Side-chain swaps in a minibinder for a bacterial peptidyl-prolyl cis-trans isomerase

Target isomerase: MHNLAIADATKVTLNFSLSLEDGTVVDSNHGEDPVTFTVGDGNLLEGFEKAMYGLRAGDEREITILPEQGFGQPNENNVQEVPVTDFPEDLTLEVGLMLSFSDAQNTELPGVIKALQGETVLVDFNHPLAGRTLLFKVHIHSVSPAVTH

Starting binder: MKIENLKPKKDIYIENNKEEALRFLKENRENAELYVMPDGYVNLFVRDKKTGEKYLYRIKATEEDIKEFRKALGGKILLFELASQYEAYQNLQ

Predicted complex (target, then binder):
Amino acid sequence: MHNLAIADATKVTLNFSLSLEDGTVVDSNHGEDPVTFTVGDGNLLEGFEKAMYGLRAGDEREITILPEQGFGQPNENNVQEVPVTDFPEDLTLEVGLMLSFSDAQNTELPGVIKALQGETVLVDFNHPLAGRTLLFKVHIHSVSPAVTH
Amino acid sequence: MKIENLKPKKDIYIENNKEEALRFLKENRENAELYVMPDGYVNLFVRDKKTGEKYLYRIKATEEDIKEFRKALGGKILLFELASQYEAYQNLQ
């Protein structure tokens, strides 16, 4: 058998390009050495893996990744009001600015300014690609069983 | 995901200095995160391992720029980093 289909516990070698619908490139190794991952190893979001299921060596596809298969829809509970006084006074606040935020345990998460509301700032803590449809172009070079030694 | 009591950190914000960003990233690549934004910019967080100061570079980036940043990160594939980024957001709940 020359061509194993991509499925659970398969080792996949590919070239890819990932972009937004407007053509903005998120990442690409087009024209470079292929990369390898094993389905289920945690390197790739499950929706991306499942979008490639059934593809075989030699296949080239452009796959639409809907938000549900990617970074999900934005959650309104991840948008929070932060007092203007919590921000450094020498920082010019503007919509679109990404900053680091921390909780009481000093775990850090970026947030993006969504709106300026006078005494408060509306900050979006969703992943920047949440709600976005992605275009995933793939060229599959090889598919083999995963090795468990 | 529930996010409560988050406070902004004082990051050192630098706009459109790709050369400095690449140099600084190469020196601190284990302490860096890269976000590709829907508006065509890249936001690159780099923590200086010597001082602990966190830098944020905002750079209008082409596809070639993204490949250059990947090389500076030691050849990491950003597609795989996206999975790690998403998991971090899920762990806030």

Every structure and binding outcome here comes from computation, not measurement.

1. Problem: What does Y89F, in the binder's third helix, do? Solution: Predicted binding is unchanged, so the start remains the running best. Both rings rest against target Asn126 and His127, and Phe89 trades target Leu109 for Pro110 and Phe125. The hydroxyl appears dispensable in this design.

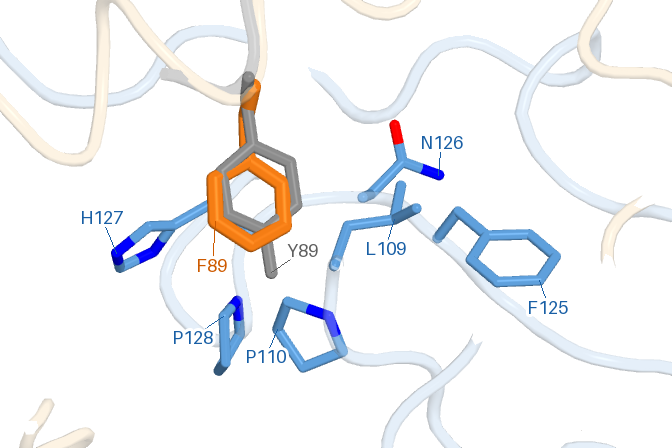
Y89F near target Leu109, Pro110 and Phe125 to Pro128, with the old side chain gray, the new one orange and target residues blue. Each close-up shows one of several predicted models, with close polar atoms joined by dashes; the text follows the consensus of the predictions, so the two can differ.

2. Problem: How does D11E+R47M, in a loop and the third strand, fare? Solution: It leaves predicted binding unchanged and is set aside. Glu11 keeps the aspartate's hydrogen bonds to target Ser100, while neutral Met47 loses the salt bridge to target Glu108, which seems inessential here.

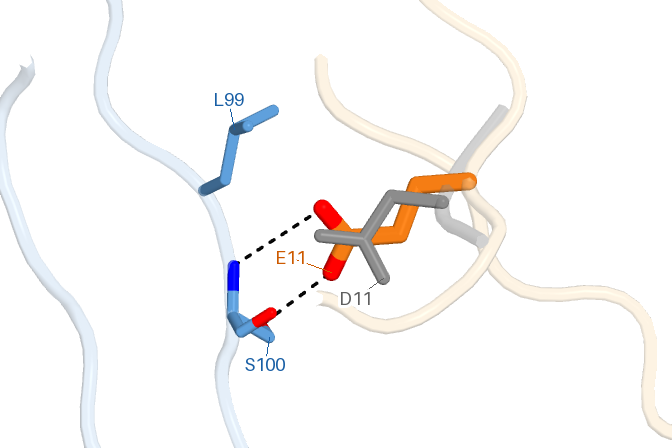
D11E beside target Leu99 and Ser100.

3. Problem: What follows from M1Q+K10E in the binder's opening loop? Solution: Predicted binding holds level, and neither swap is kept. Gln1 gives up the methionine's contact with target Asn78, and Glu10 only grazes target Pro88, where the lysine lay. Neither old contact appears decisive.

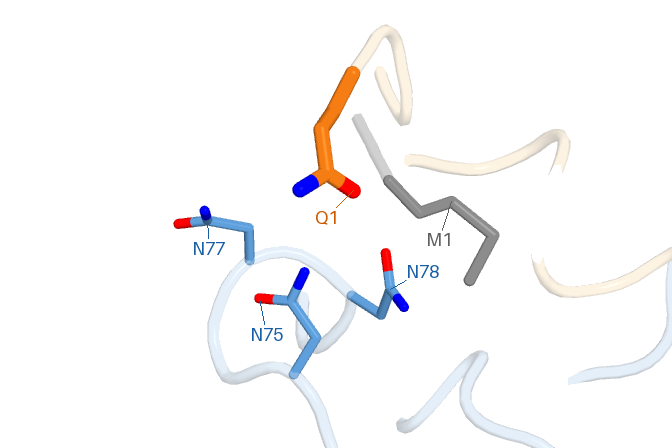
M1Q near target Asn75, Asn77 and Asn78, with the old binder overlaid on the new pose.

4. Problem: Does K54L+L78G, in the fourth strand and third helix, alter the prediction? Solution: Predicted binding is unchanged, and the start stays. Leu54 cannot make the lysine's hydrogen bond to target Ser100 or its salt bridge to target Glu108. Gly78 loses packing against target Asp27 but keeps the backbone hydrogen bond, which needs no side chain.

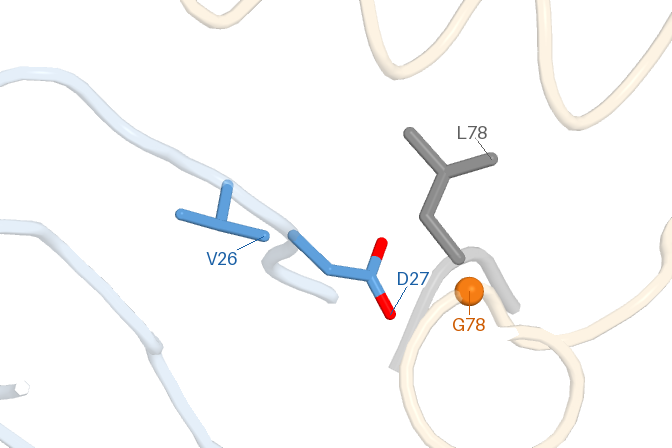
L78G beside target Val26 and Asp27.

5. Problem: What does the loop swap P38A do? Solution: Predicted binding stays level, so proline remains. Ala38 still meets target Arg132 but, lacking the ring, no longer reaches target Pro128. That contact seems to contribute little.

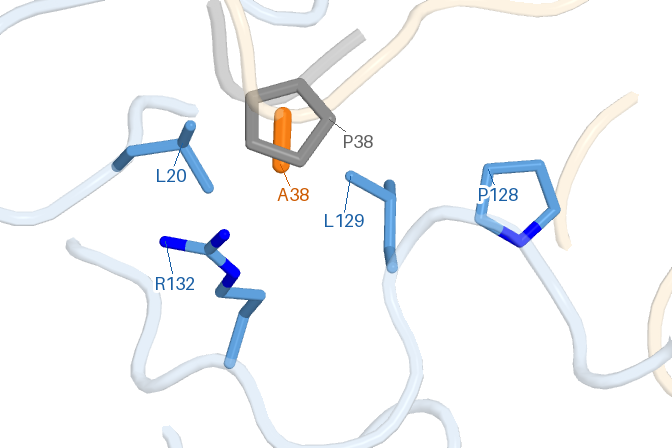
P38A near target Leu20, Pro128, Leu129 and Arg132.

6. Problem: How does L78K+L79I, in the third helix, compare? Solution: With predicted binding unchanged, the pair is dropped. Both positions keep their backbone hydrogen bonds to target Asp27. Ile79, branching nearer the backbone than leucine, retains target Phe16 and Leu44 but loses Phe48 and Phe136, suggesting some latitude in filling this hydrophobic pocket.

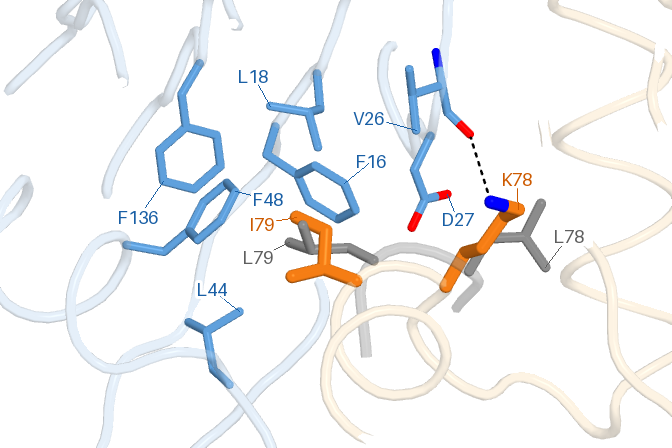
L78K+L79I among target Phe16, Asp27, Leu44, Phe48 and Phe136.

7. Problem: What comes of the loop swaps D11Y+I77G? Solution: Predicted binding is improved, making this the running best. Where Asp11 hydrogen-bonds to target Ser100, Tyr11 lies against that serine and reaches target Glu108 with a hydrogen bond. Gly77 gives up the isoleucine's contacts with target Phe16 and Val35. Replacing an acid near a target glutamate may help, but neither swap is tested alone.

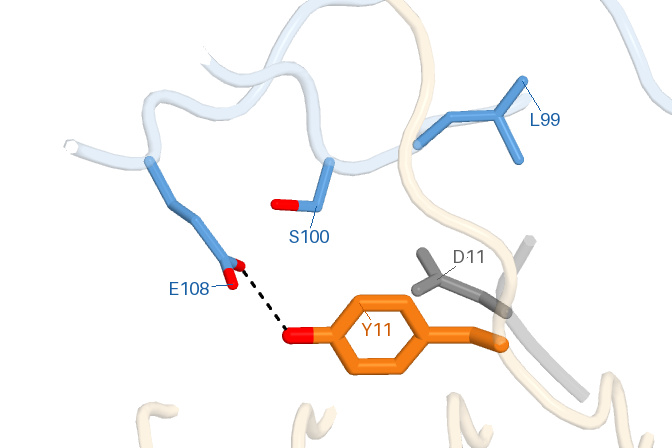
D11Y beside target Leu99, Ser100 and Glu108.

8. Problem: What does N43E+L82W, in the third strand and third helix, do to this design? Solution: Predicted binding is unchanged, and the pair is not kept. Glu43 adds a hydrogen bond to the backbone of target Met98. Trp82 keeps the leucine's contact with target Phe71 and spreads to Leu18, Val26 and Leu129. The contacts do not explain why this brings no gain.

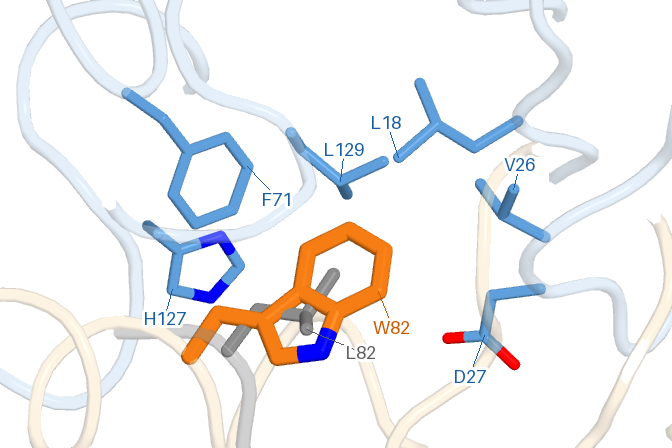
L82W among target Leu18, Val26, Phe71 and Leu129.

9. Problem: How does P8Y+L92I, in loops near opposite ends of the binder, fare? Solution: The running best stands, as predicted binding is unchanged. Tyr8 keeps the proline's contacts with target Phe87 and Phe101, exchanging Asp86 for Pro88 and Leu91. Ile92 meets target Leu109 as leucine does. Both swaps plausibly preserve enough nonpolar contact.

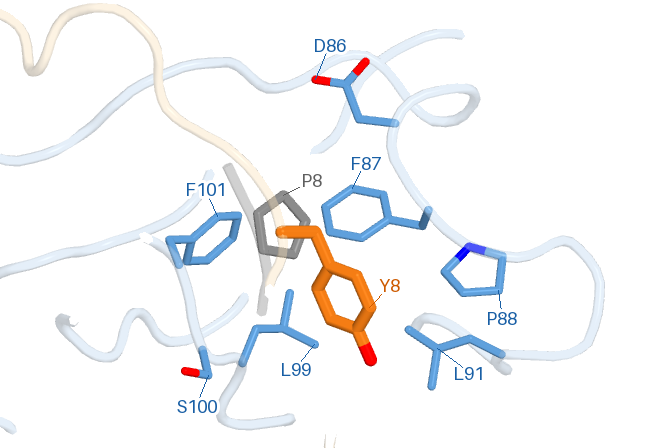
P8Y near target Asp86, Phe87, Pro88, Leu91 and Phe101.

10. Problem: What happens with Y89V in the third helix? Solution: Predicted binding holds steady, and tyrosine stays. The smaller Val89 loses target Leu109 and Phe125 but still touches Asn126 and His127, so an aromatic ring does not appear essential.

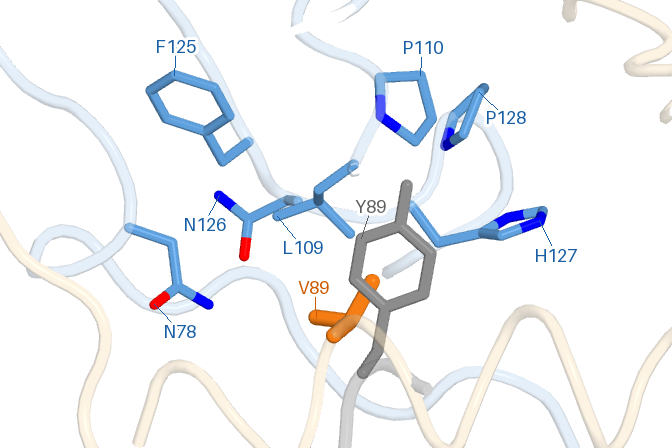
Y89V near target Leu109, Phe125, Asn126 and His127.

11. Problem: What does the charge reversal E4K do in the opening loop? Solution: It improves predicted binding and joins the running best. Glu4 has no stable target contact, and Lys4 only brushes target Gln80 and Asp103. Nearby, binder Met1 changes partners and binder Ile3 gains a backbone hydrogen bond to target Gln80. Positive charge near the aspartate may help, though direct contacts explain little.

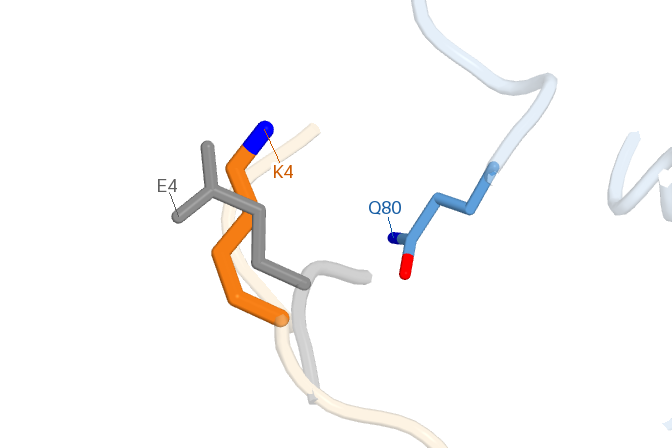
E4K beside target Gln80.

12. Problem: How does N5D+A83K, in the opening loop and third helix, compare? Solution: Predicted binding is improved, and both swaps carry forward. Binder position 5 skims the target before and after. Lys83 keeps the alanine's contacts with target Leu44 and Leu45, extends along Gly42 and Asn43, and hydrogen-bonds to the Gly42 backbone. That reach is a plausible cause, but the swaps are not separated.

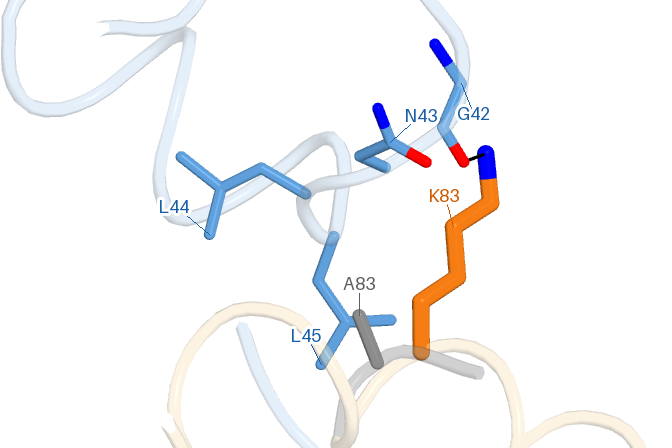
A83K alongside target Gly42, Asn43, Leu44 and Leu45.

13. Problem: What follows from R70P+Y89A, in the second and third helices? Solution: Predicted binding is reduced, so the running best stays. Pro70 keeps target Asp27 but loses Asn29, and may strain its helix. Ala89 retains only target His127, losing Leu109, Phe125, Asn126 and the packing and hydrogen bond at Pro110. Since valine is tolerated at 89, ring loss alone is a doubtful explanation, and either swap could be responsible.

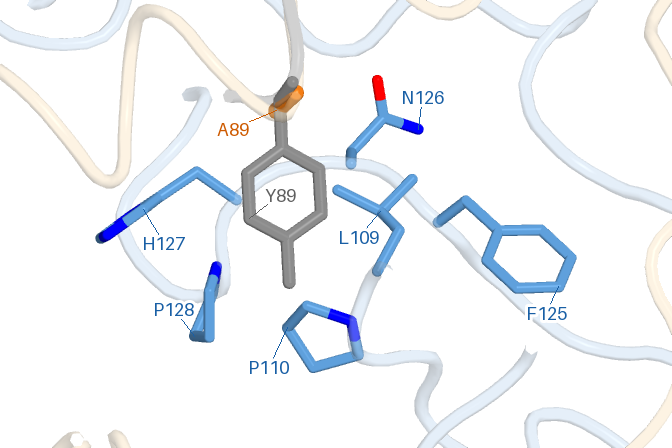
Y89A near target Leu109, Pro110 and Phe125 to Pro128.

14. Problem: What does D5K+F45Y, in the opening loop and third strand, do? Solution: The pair reduces predicted binding and is dropped. Binder position 5 remains peripheral. Tyr45 keeps target Ser100 and Pro110 but exchanges the phenylalanine's packing against Met98 and Leu99 for a hydrogen bond to the Met98 backbone. A hydroxyl may suit this largely nonpolar patch poorly, although the charge reversal could also matter.

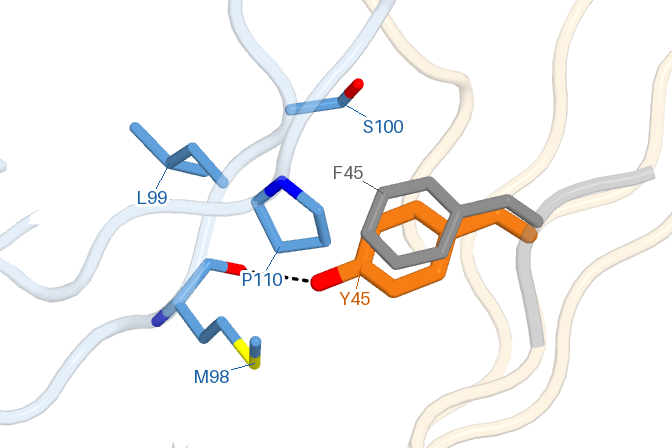
F45Y beside target Met98, Leu99, Ser100 and Pro110.

15. Problem: How does P8E+Y86L, in the opening loop and third helix, fare? Solution: Predicted binding is reduced, and neither swap is kept. Glu8 loses the proline's contacts with target Val82, Asp86, Phe87 and Phe101. Leu86 holds target Phe71 but no longer reaches Leu45. An acid probably fits poorly beside the target's aspartate and nonpolar groups, but the smaller side chain at 86 may share the cost.

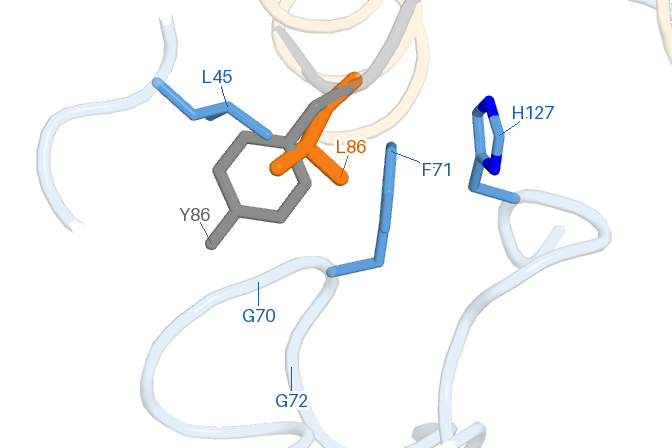
Y86L near target Leu45, Phe71 and His127.

16. Problem: What comes of F45G+Y86N, in the third strand and third helix? Solution: Predicted binding is greatly reduced, leaving the running best in place. Gly45 has no side chain to cover target Met98, Leu99, Ser100 and Pro110, and may loosen its strand. Small, polar Asn86 scarcely reaches target Leu45 and Phe71, the tyrosine's partners. Lost hydrophobic packing is the likely cause, with each swap's share unknown.

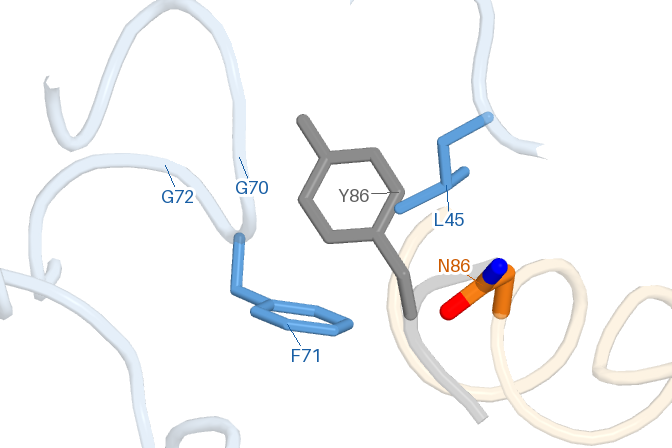
Y86N near target Leu45, Gly70, Phe71 and Gly72.

The overall best is design 12, which carries E4K+N5D+D11Y+I77G+A83K. Its predicted binding is greatly improved over the start, and its interface is modelled with confidence.

Final binder: MKIKDLKPKKYIYIENNKEEALRFLKENRENAELYVMPDGYVNLFVRDKKTGEKYLYRIKATEEDIKEFRKALGGKGLLFELKSQYEAYQNLQ

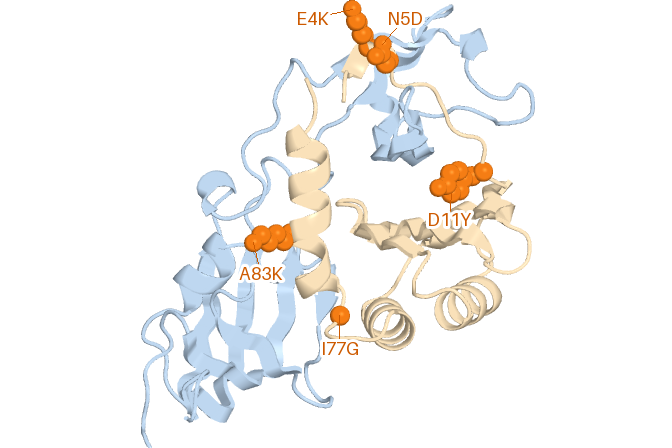
The final complex, with the target pale blue, the binder pale orange and side chains that differ from the start as orange spheres.

The predictions favor a binder that covers the target's hydrophobic patches. In the third helix, Leu79 sits among target Phe16, Leu44, Phe48 and Phe136, Phe80 meets target Phe37, and Tyr86 spans target Leu45 and Phe71. Elsewhere, binder Phe45 covers target Met98 and Leu99. Proline or tyrosine at binder position 8 suits target Phe87 and Phe101, while tyrosine, phenylalanine or valine serves at 89, beside target Asn126 and His127.

Backbone hydrogen bonds join binder positions 7 and 9 to target Ser102 and Ser100, and 78 and 79 to target Asp27. Around these, the predictions favor binder Lys4, Tyr11 reaching target Glu108, and Lys83 reaching target Gly42, though only Lys4 is tested alone. They disfavor stripping the large side chains from binder positions 45 and 86 together. On the evidence of paired swaps, they also argue against Pro70 with Ala89, Lys5 with Tyr45, and Glu8 with Leu86 in the binder.